# Editing a helical minibinder against a putative zinc protease domain

A leucine with an aspartate for a neighbour marked the binding site, placing hydrophobic and charged surface side by side on one strand. The target was a putative ATP-dependent zinc protease domain-containing protein from Xanthomonadales.

Target sequence: MSPQDAPTTAASPVAVRTSLGWRERVSLPGLGIGSIKAKLDSGARSSSLHVEAIETFHAGGVLQVRFVVRLRRKLERYASCAAPVLDRRHVTDSGGHRSERWFIATEVEIAGQRFATEMNLSDRGAMMFPLLLGRSAIAGRFRIDPDLSYTCPRPPRVPTGHSPLRA

Starting binder, 70 residues: DLKDILEKEKNSKDPEFRRVGKKLLKLLEEKGFINPSHKKMLKKIAKEPNPKKAMKLALAFIVQYFKDNQ

Every structure and outcome here came from a prediction, not from an experiment. The binder faced the target with helices 2 and 4. Each step made one edit to the parent sequence, meaning the best binder up to that point.

## Step 1: K56W

Binder K56, in helix 4, hydrogen-bonded to the backbone of target A139 and lay against R141. The predicted consequence of K56W was much worse binding. The variant could not be placed reliably, perhaps because a rigid ring could not reach that loop as lysine had.

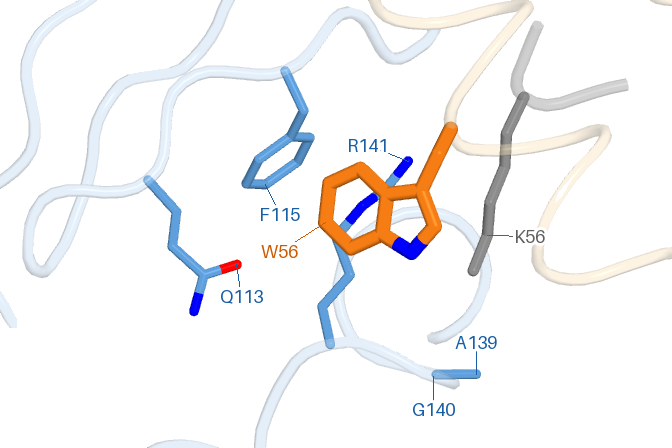
K56W overlaid on the parent pose near target A139, G140 and R141, with the old side chain gray, the new one orange and target residues blue. Here and below, any dashes link polar atoms that lie close in one sampled model; the text follows the consensus of the predictions, so the two can differ.

## Step 2: E30W

Binder E30, in helix 2, only grazed target V62. With E30W, the binder was predicted to bind more tightly, and the edit was kept. W30 rested against that valine, probably burying hydrophobic surface. Elsewhere, binder I62 met target L86, K23 paired with target E118, and E16 no longer crowded that acid, while R19 lost its salt bridge to target D87 and its packing against R89.

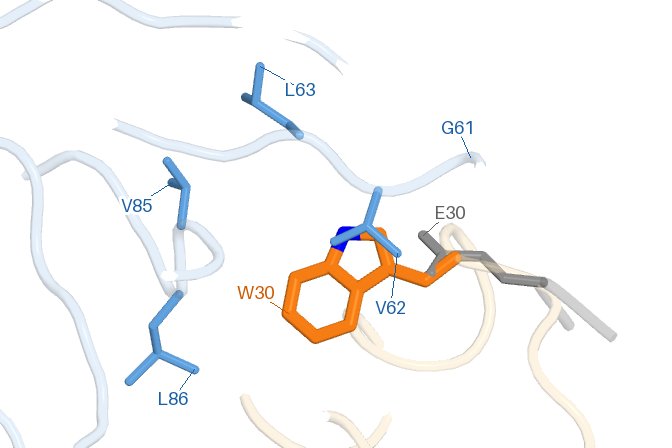
E30W beside target V62, V85 and L86.

## Step 3: L59T

Binder L59, in helix 4, lay across target strand residues A116, T117 and E118. The L59T variant was a far weaker predicted binder than the parent sequence. No dependable pose emerged, suggesting that short, polar threonine covered the strand poorly.

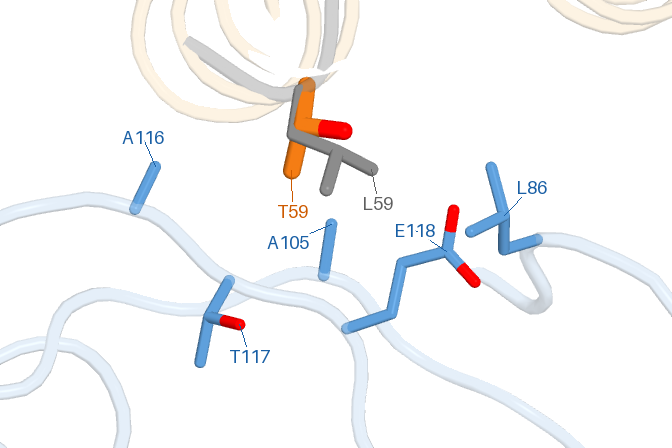
L59T facing target A116, T117 and E118.

## Step 4: I62K

Binder I62, in helix 4, touched target L86. When I62K was introduced, modelled binding was greatly weakened. The binder's placement became uncertain, plausibly because burying a charge against leucine is costly.

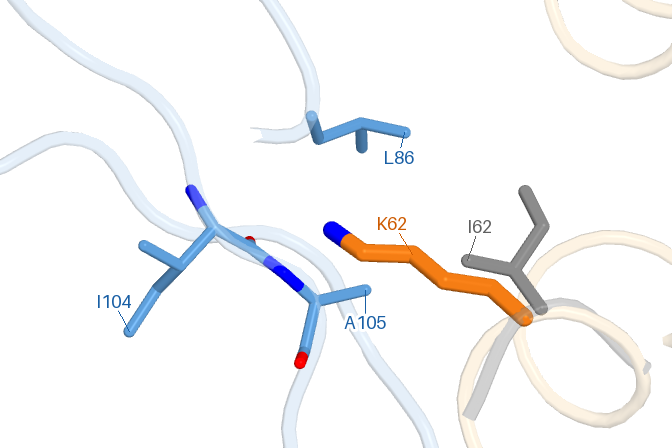
I62K overlaid on the parent pose near target L86, I104 and A105.

## Step 5: K56L

Leucine replaced binder K56, the partner of the target's A139 backbone. The computed consequence was again far poorer binding, with no trustworthy pose. Leucine's side chain cannot donate a hydrogen bond, so both edits here pointed to a need for lysine's long, amine-tipped chain, despite the positive target R141 nearby.

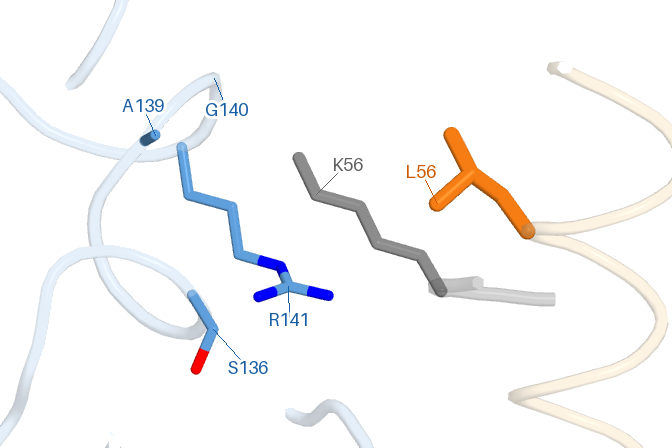
K56L overlaid on the parent pose near target S136, A139 and R141.

## Step 6: L59A

This edit trimmed binder L59, which covered target A116 through E118, to a methyl group. With L59A, the binder was expected to bind far less tightly. No convincing complex formed, presumably because alanine could not span the gap to the strand.

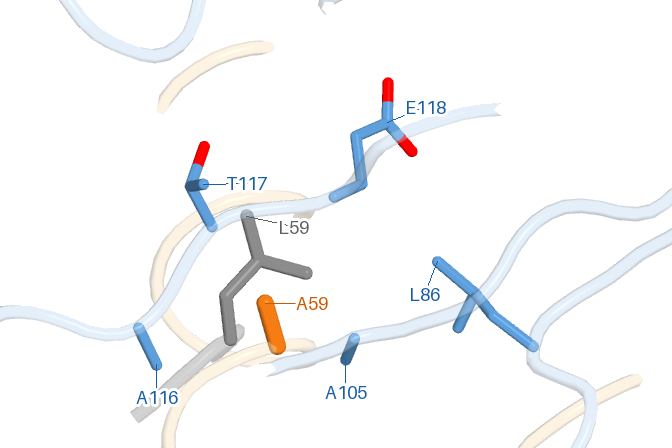
L59A opposite target A116, T117 and E118.

## Step 7: L59M

Methionine took the place of binder L59 over the same target strand. The L59M variant was about equal to the parent sequence in predicted binding, and leucine stayed. M59 still touched target A116, T117 and E118, suggesting that hydrophobic reach mattered more than exact shape.

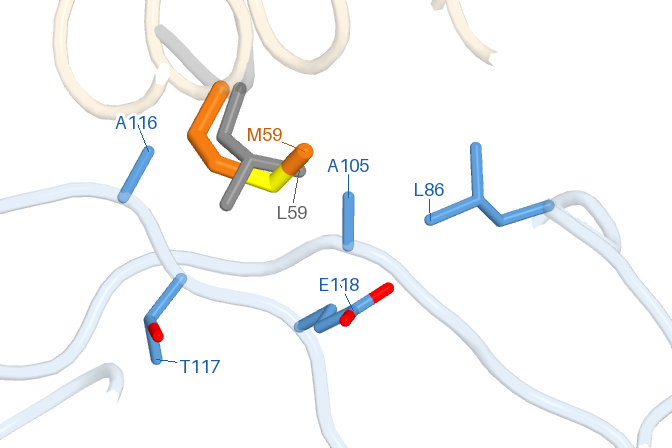
L59M alongside target A116, T117 and E118.

## Step 8: K23R

Binder K23, in helix 2, formed a salt bridge with target E118 close to R89. When K23R was introduced, predicted binding was essentially unchanged, and the edit was not kept. Arginine added contact with target L86 and a salt bridge to D87, gains possibly offset by the cost of confining a charge near R89.

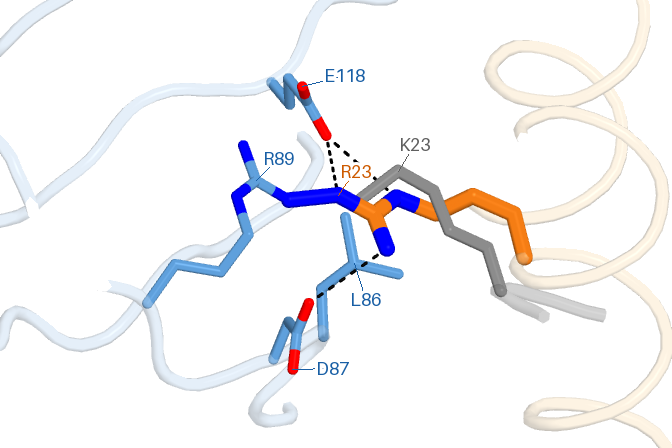
K23R among target L86, D87, R89 and E118.

## Step 9: K26V

Binder K26, in helix 2, merely brushed target L86 and D87. The modelled effect of K26V was a large drop in binding. V26 made no lasting contact, binder K23 parted from target E118, and binder I62 from target L86, though R19 regained target D87. The lysine's own contacts did not explain so large a loss; valine's poor fit to helices may have contributed.

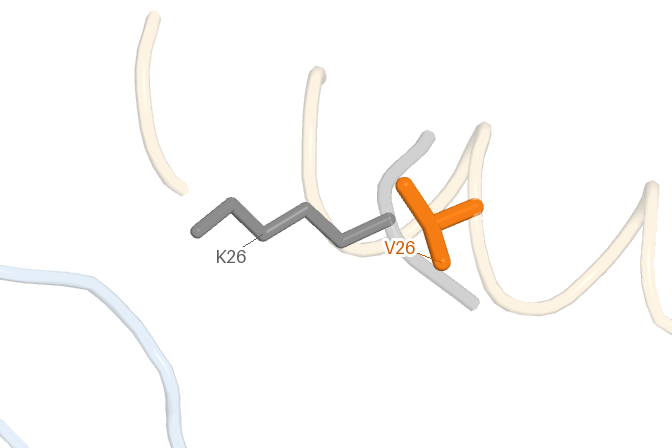
K26V with the parent binder overlaid on the new pose, and no target residue near enough to draw.

## Step 10: L59V

Valine replaced binder L59 against target A116, T117 and E118. With L59V, the binder was predicted to bind less tightly. V59 no longer touched target E118, so it seemed suitably hydrophobic but too short.

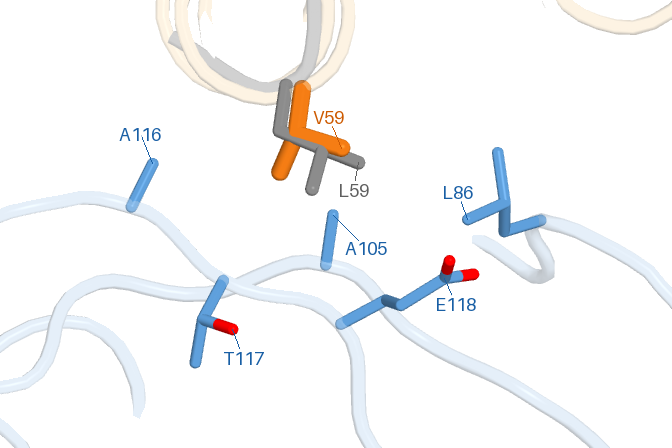
L59V near target A116, T117 and E118.

## Step 11: V63L

Binder V63, in helix 4, nestled among target A105, T106, E107 and A116. The V63L variant was a weaker predicted binder than the parent sequence. Leucine lost target A105, probably because the longer side chain could not seat as snugly.

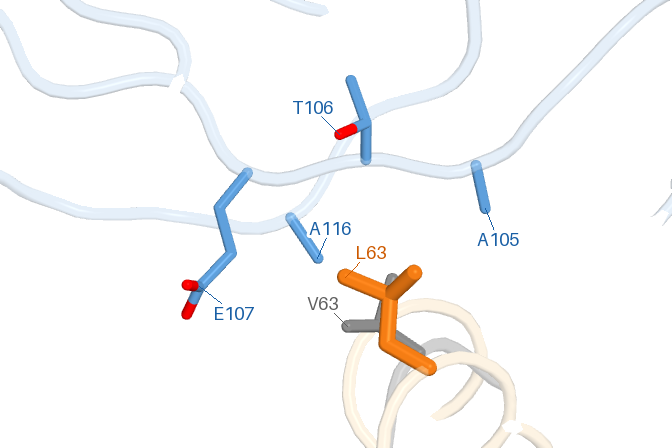
V63L among target A105, T106, E107 and A116.

## Step 12: V63E

Glutamate replaced binder V63 in that niche, beside target E107. When it was introduced, computed binding was severely weakened. No reliable pose remained, consistent with the cost of burying one acid next to another.

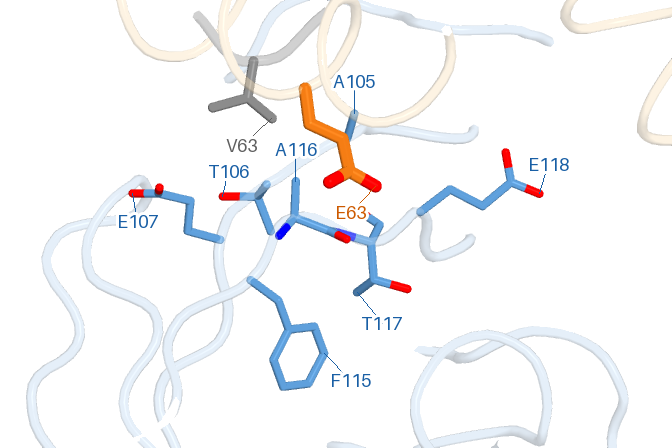
V63E overlaid on the parent pose near target A105, E107, A116 and E118.

## Step 13: V63F

An aromatic ring went where binder V63 had met target A105 through E107 and A116. The predicted consequence of V63F was worse binding. F63 reached target G30 but left A105 and A116. Binder L59 also lost target A116, and K67 its salt bridge to target E107, as though the ring had wedged helix 4 away.

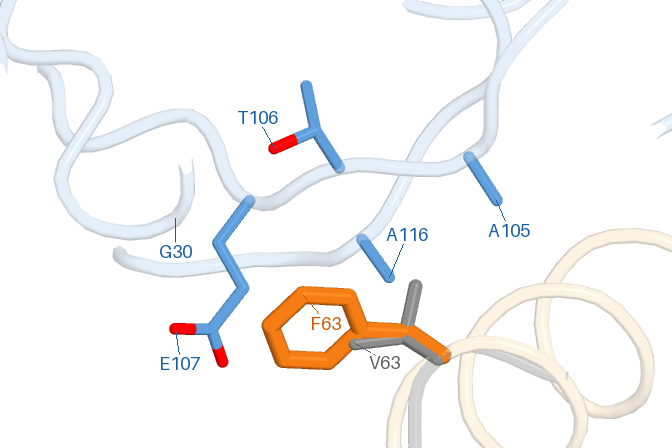
V63F with target G30, A105, T106, E107 and A116.

## Step 14: F66L

Binder F66, in helix 4, leaned on target V62 and P84. With F66L, the binder was expected to hold the target less tightly. Leucine retained only P84, and binder L59 lost target A116. The ring's breadth was probably needed to cover the patch.

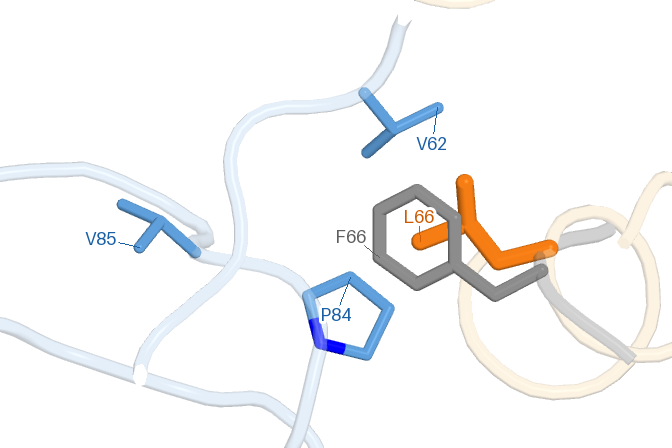
F66L beside target V62, P84 and V85.

## Step 15: K23M

Methionine removed the charge of binder K23, which had paired with target E118 near R89. The K23M variant was a stronger predicted binder and became the parent sequence. M23 settled against target L86, and binder R19 recovered its salt bridge to target D87. Since arginine had also reached L86 without benefit, the advantage likely lay in covering it without bringing a positive charge near R89.

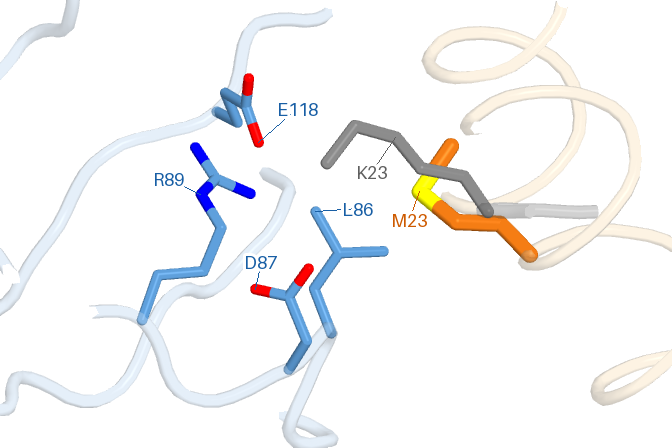
K23M near target L86, D87, R89 and E118.

## Step 16: R19N

Binder R19, in helix 2, formed salt bridges with target D87 and E118. When R19N was introduced, predicted binding was weakened. Asparagine made no persistent contact, apparently lacking the length and charge to engage these acids.

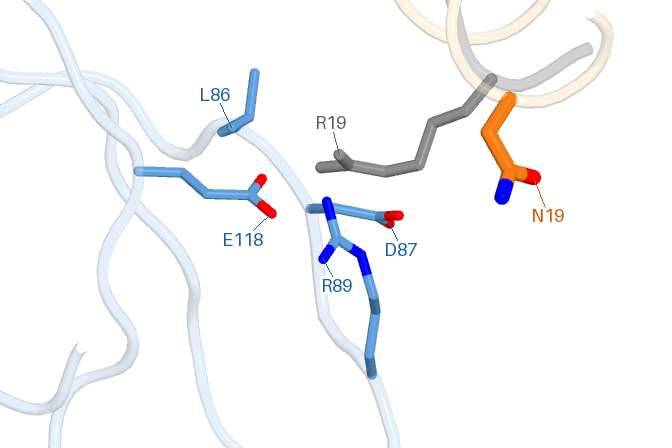
R19N facing target D87, R89 and E118.

## Step 17: V63E

Binder V63, still among target A105, T106, E107 and A116, became glutamate in a parent sequence now carrying M23. The modelled consequence was far worse binding. Again the binder had no credible placement, suggesting that the gain in helix 2 could not offset an acid in this niche.

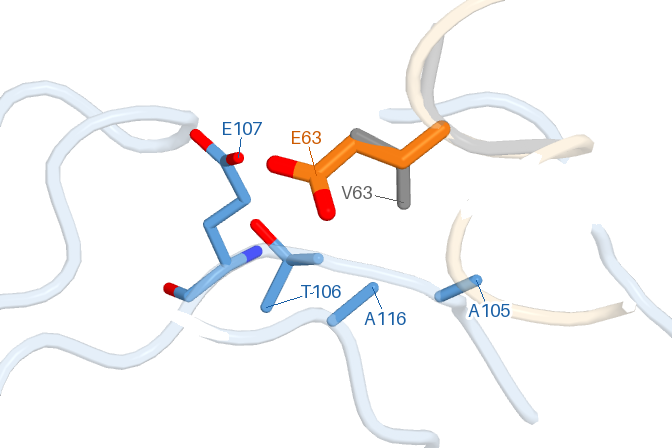
V63E overlaid on the parent pose among target A105, T106, E107 and A116.

## Step 18: I62Y

Binder I62 rested on target L86. With I62Y, the binder was predicted to bind more tightly, and the edit was kept. Tyrosine retained target L86, added A105 and hydrogen-bonded to the backbone of V85. Its ring likely extended the hydrophobic contact while its hydroxyl satisfied a polar group on the strand.

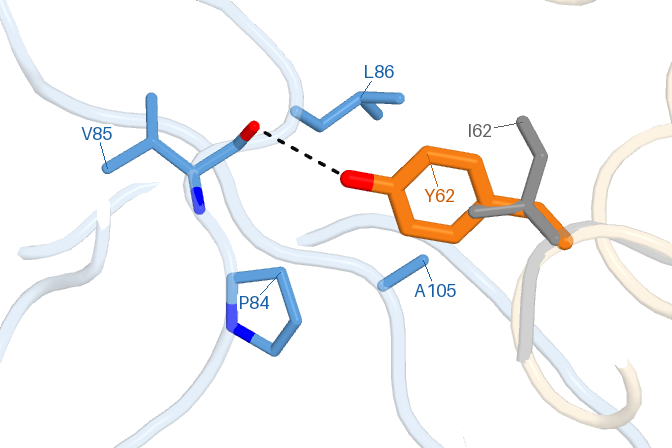
I62Y beside target V85, L86 and A105.

## The design with E30W+K23M+I62Y

The best design overall carried E30W+K23M+I62Y. Its predicted binding was far better than that of the start, and its interface was modelled with confidence.

Final sequence: DLKDILEKEKNSKDPEFRRVGKMLLKLLEWKGFINPSHKKMLKKIAKEPNPKKAMKLALAFYVQYFKDNQ

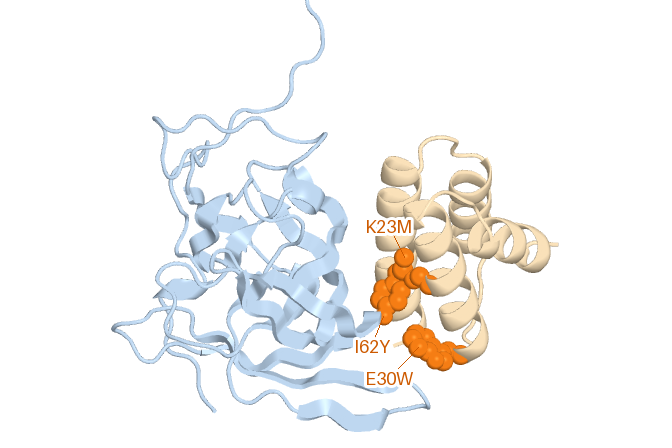
The final complex, with the target pale blue, the binder pale orange and side chains differing from the start as orange spheres.

## What the predictions favored

On binder helix 4, the predictions favored side chains sized to the target's strands: leucine or methionine at 59, compact valine at 63, tyrosine at 62 and phenylalanine at 66. Binder K56 held the backbone of a target loop. K67 paired with target E107, although that position was never varied.

On binder helix 2, they favored tryptophan at 30 against target V62, uncharged methionine at 23 against target L86, and arginine at 19 for target D87 and E118.

They disfavored shortening binder position 59, enlarging 63, replacing the ring at 66 with leucine, and placing lysine at 62 or glutamate at 63. They also argued against giving up R19 or making K56 hydrophobic, and against valine at 26, even though the lysine there had scarcely met the target.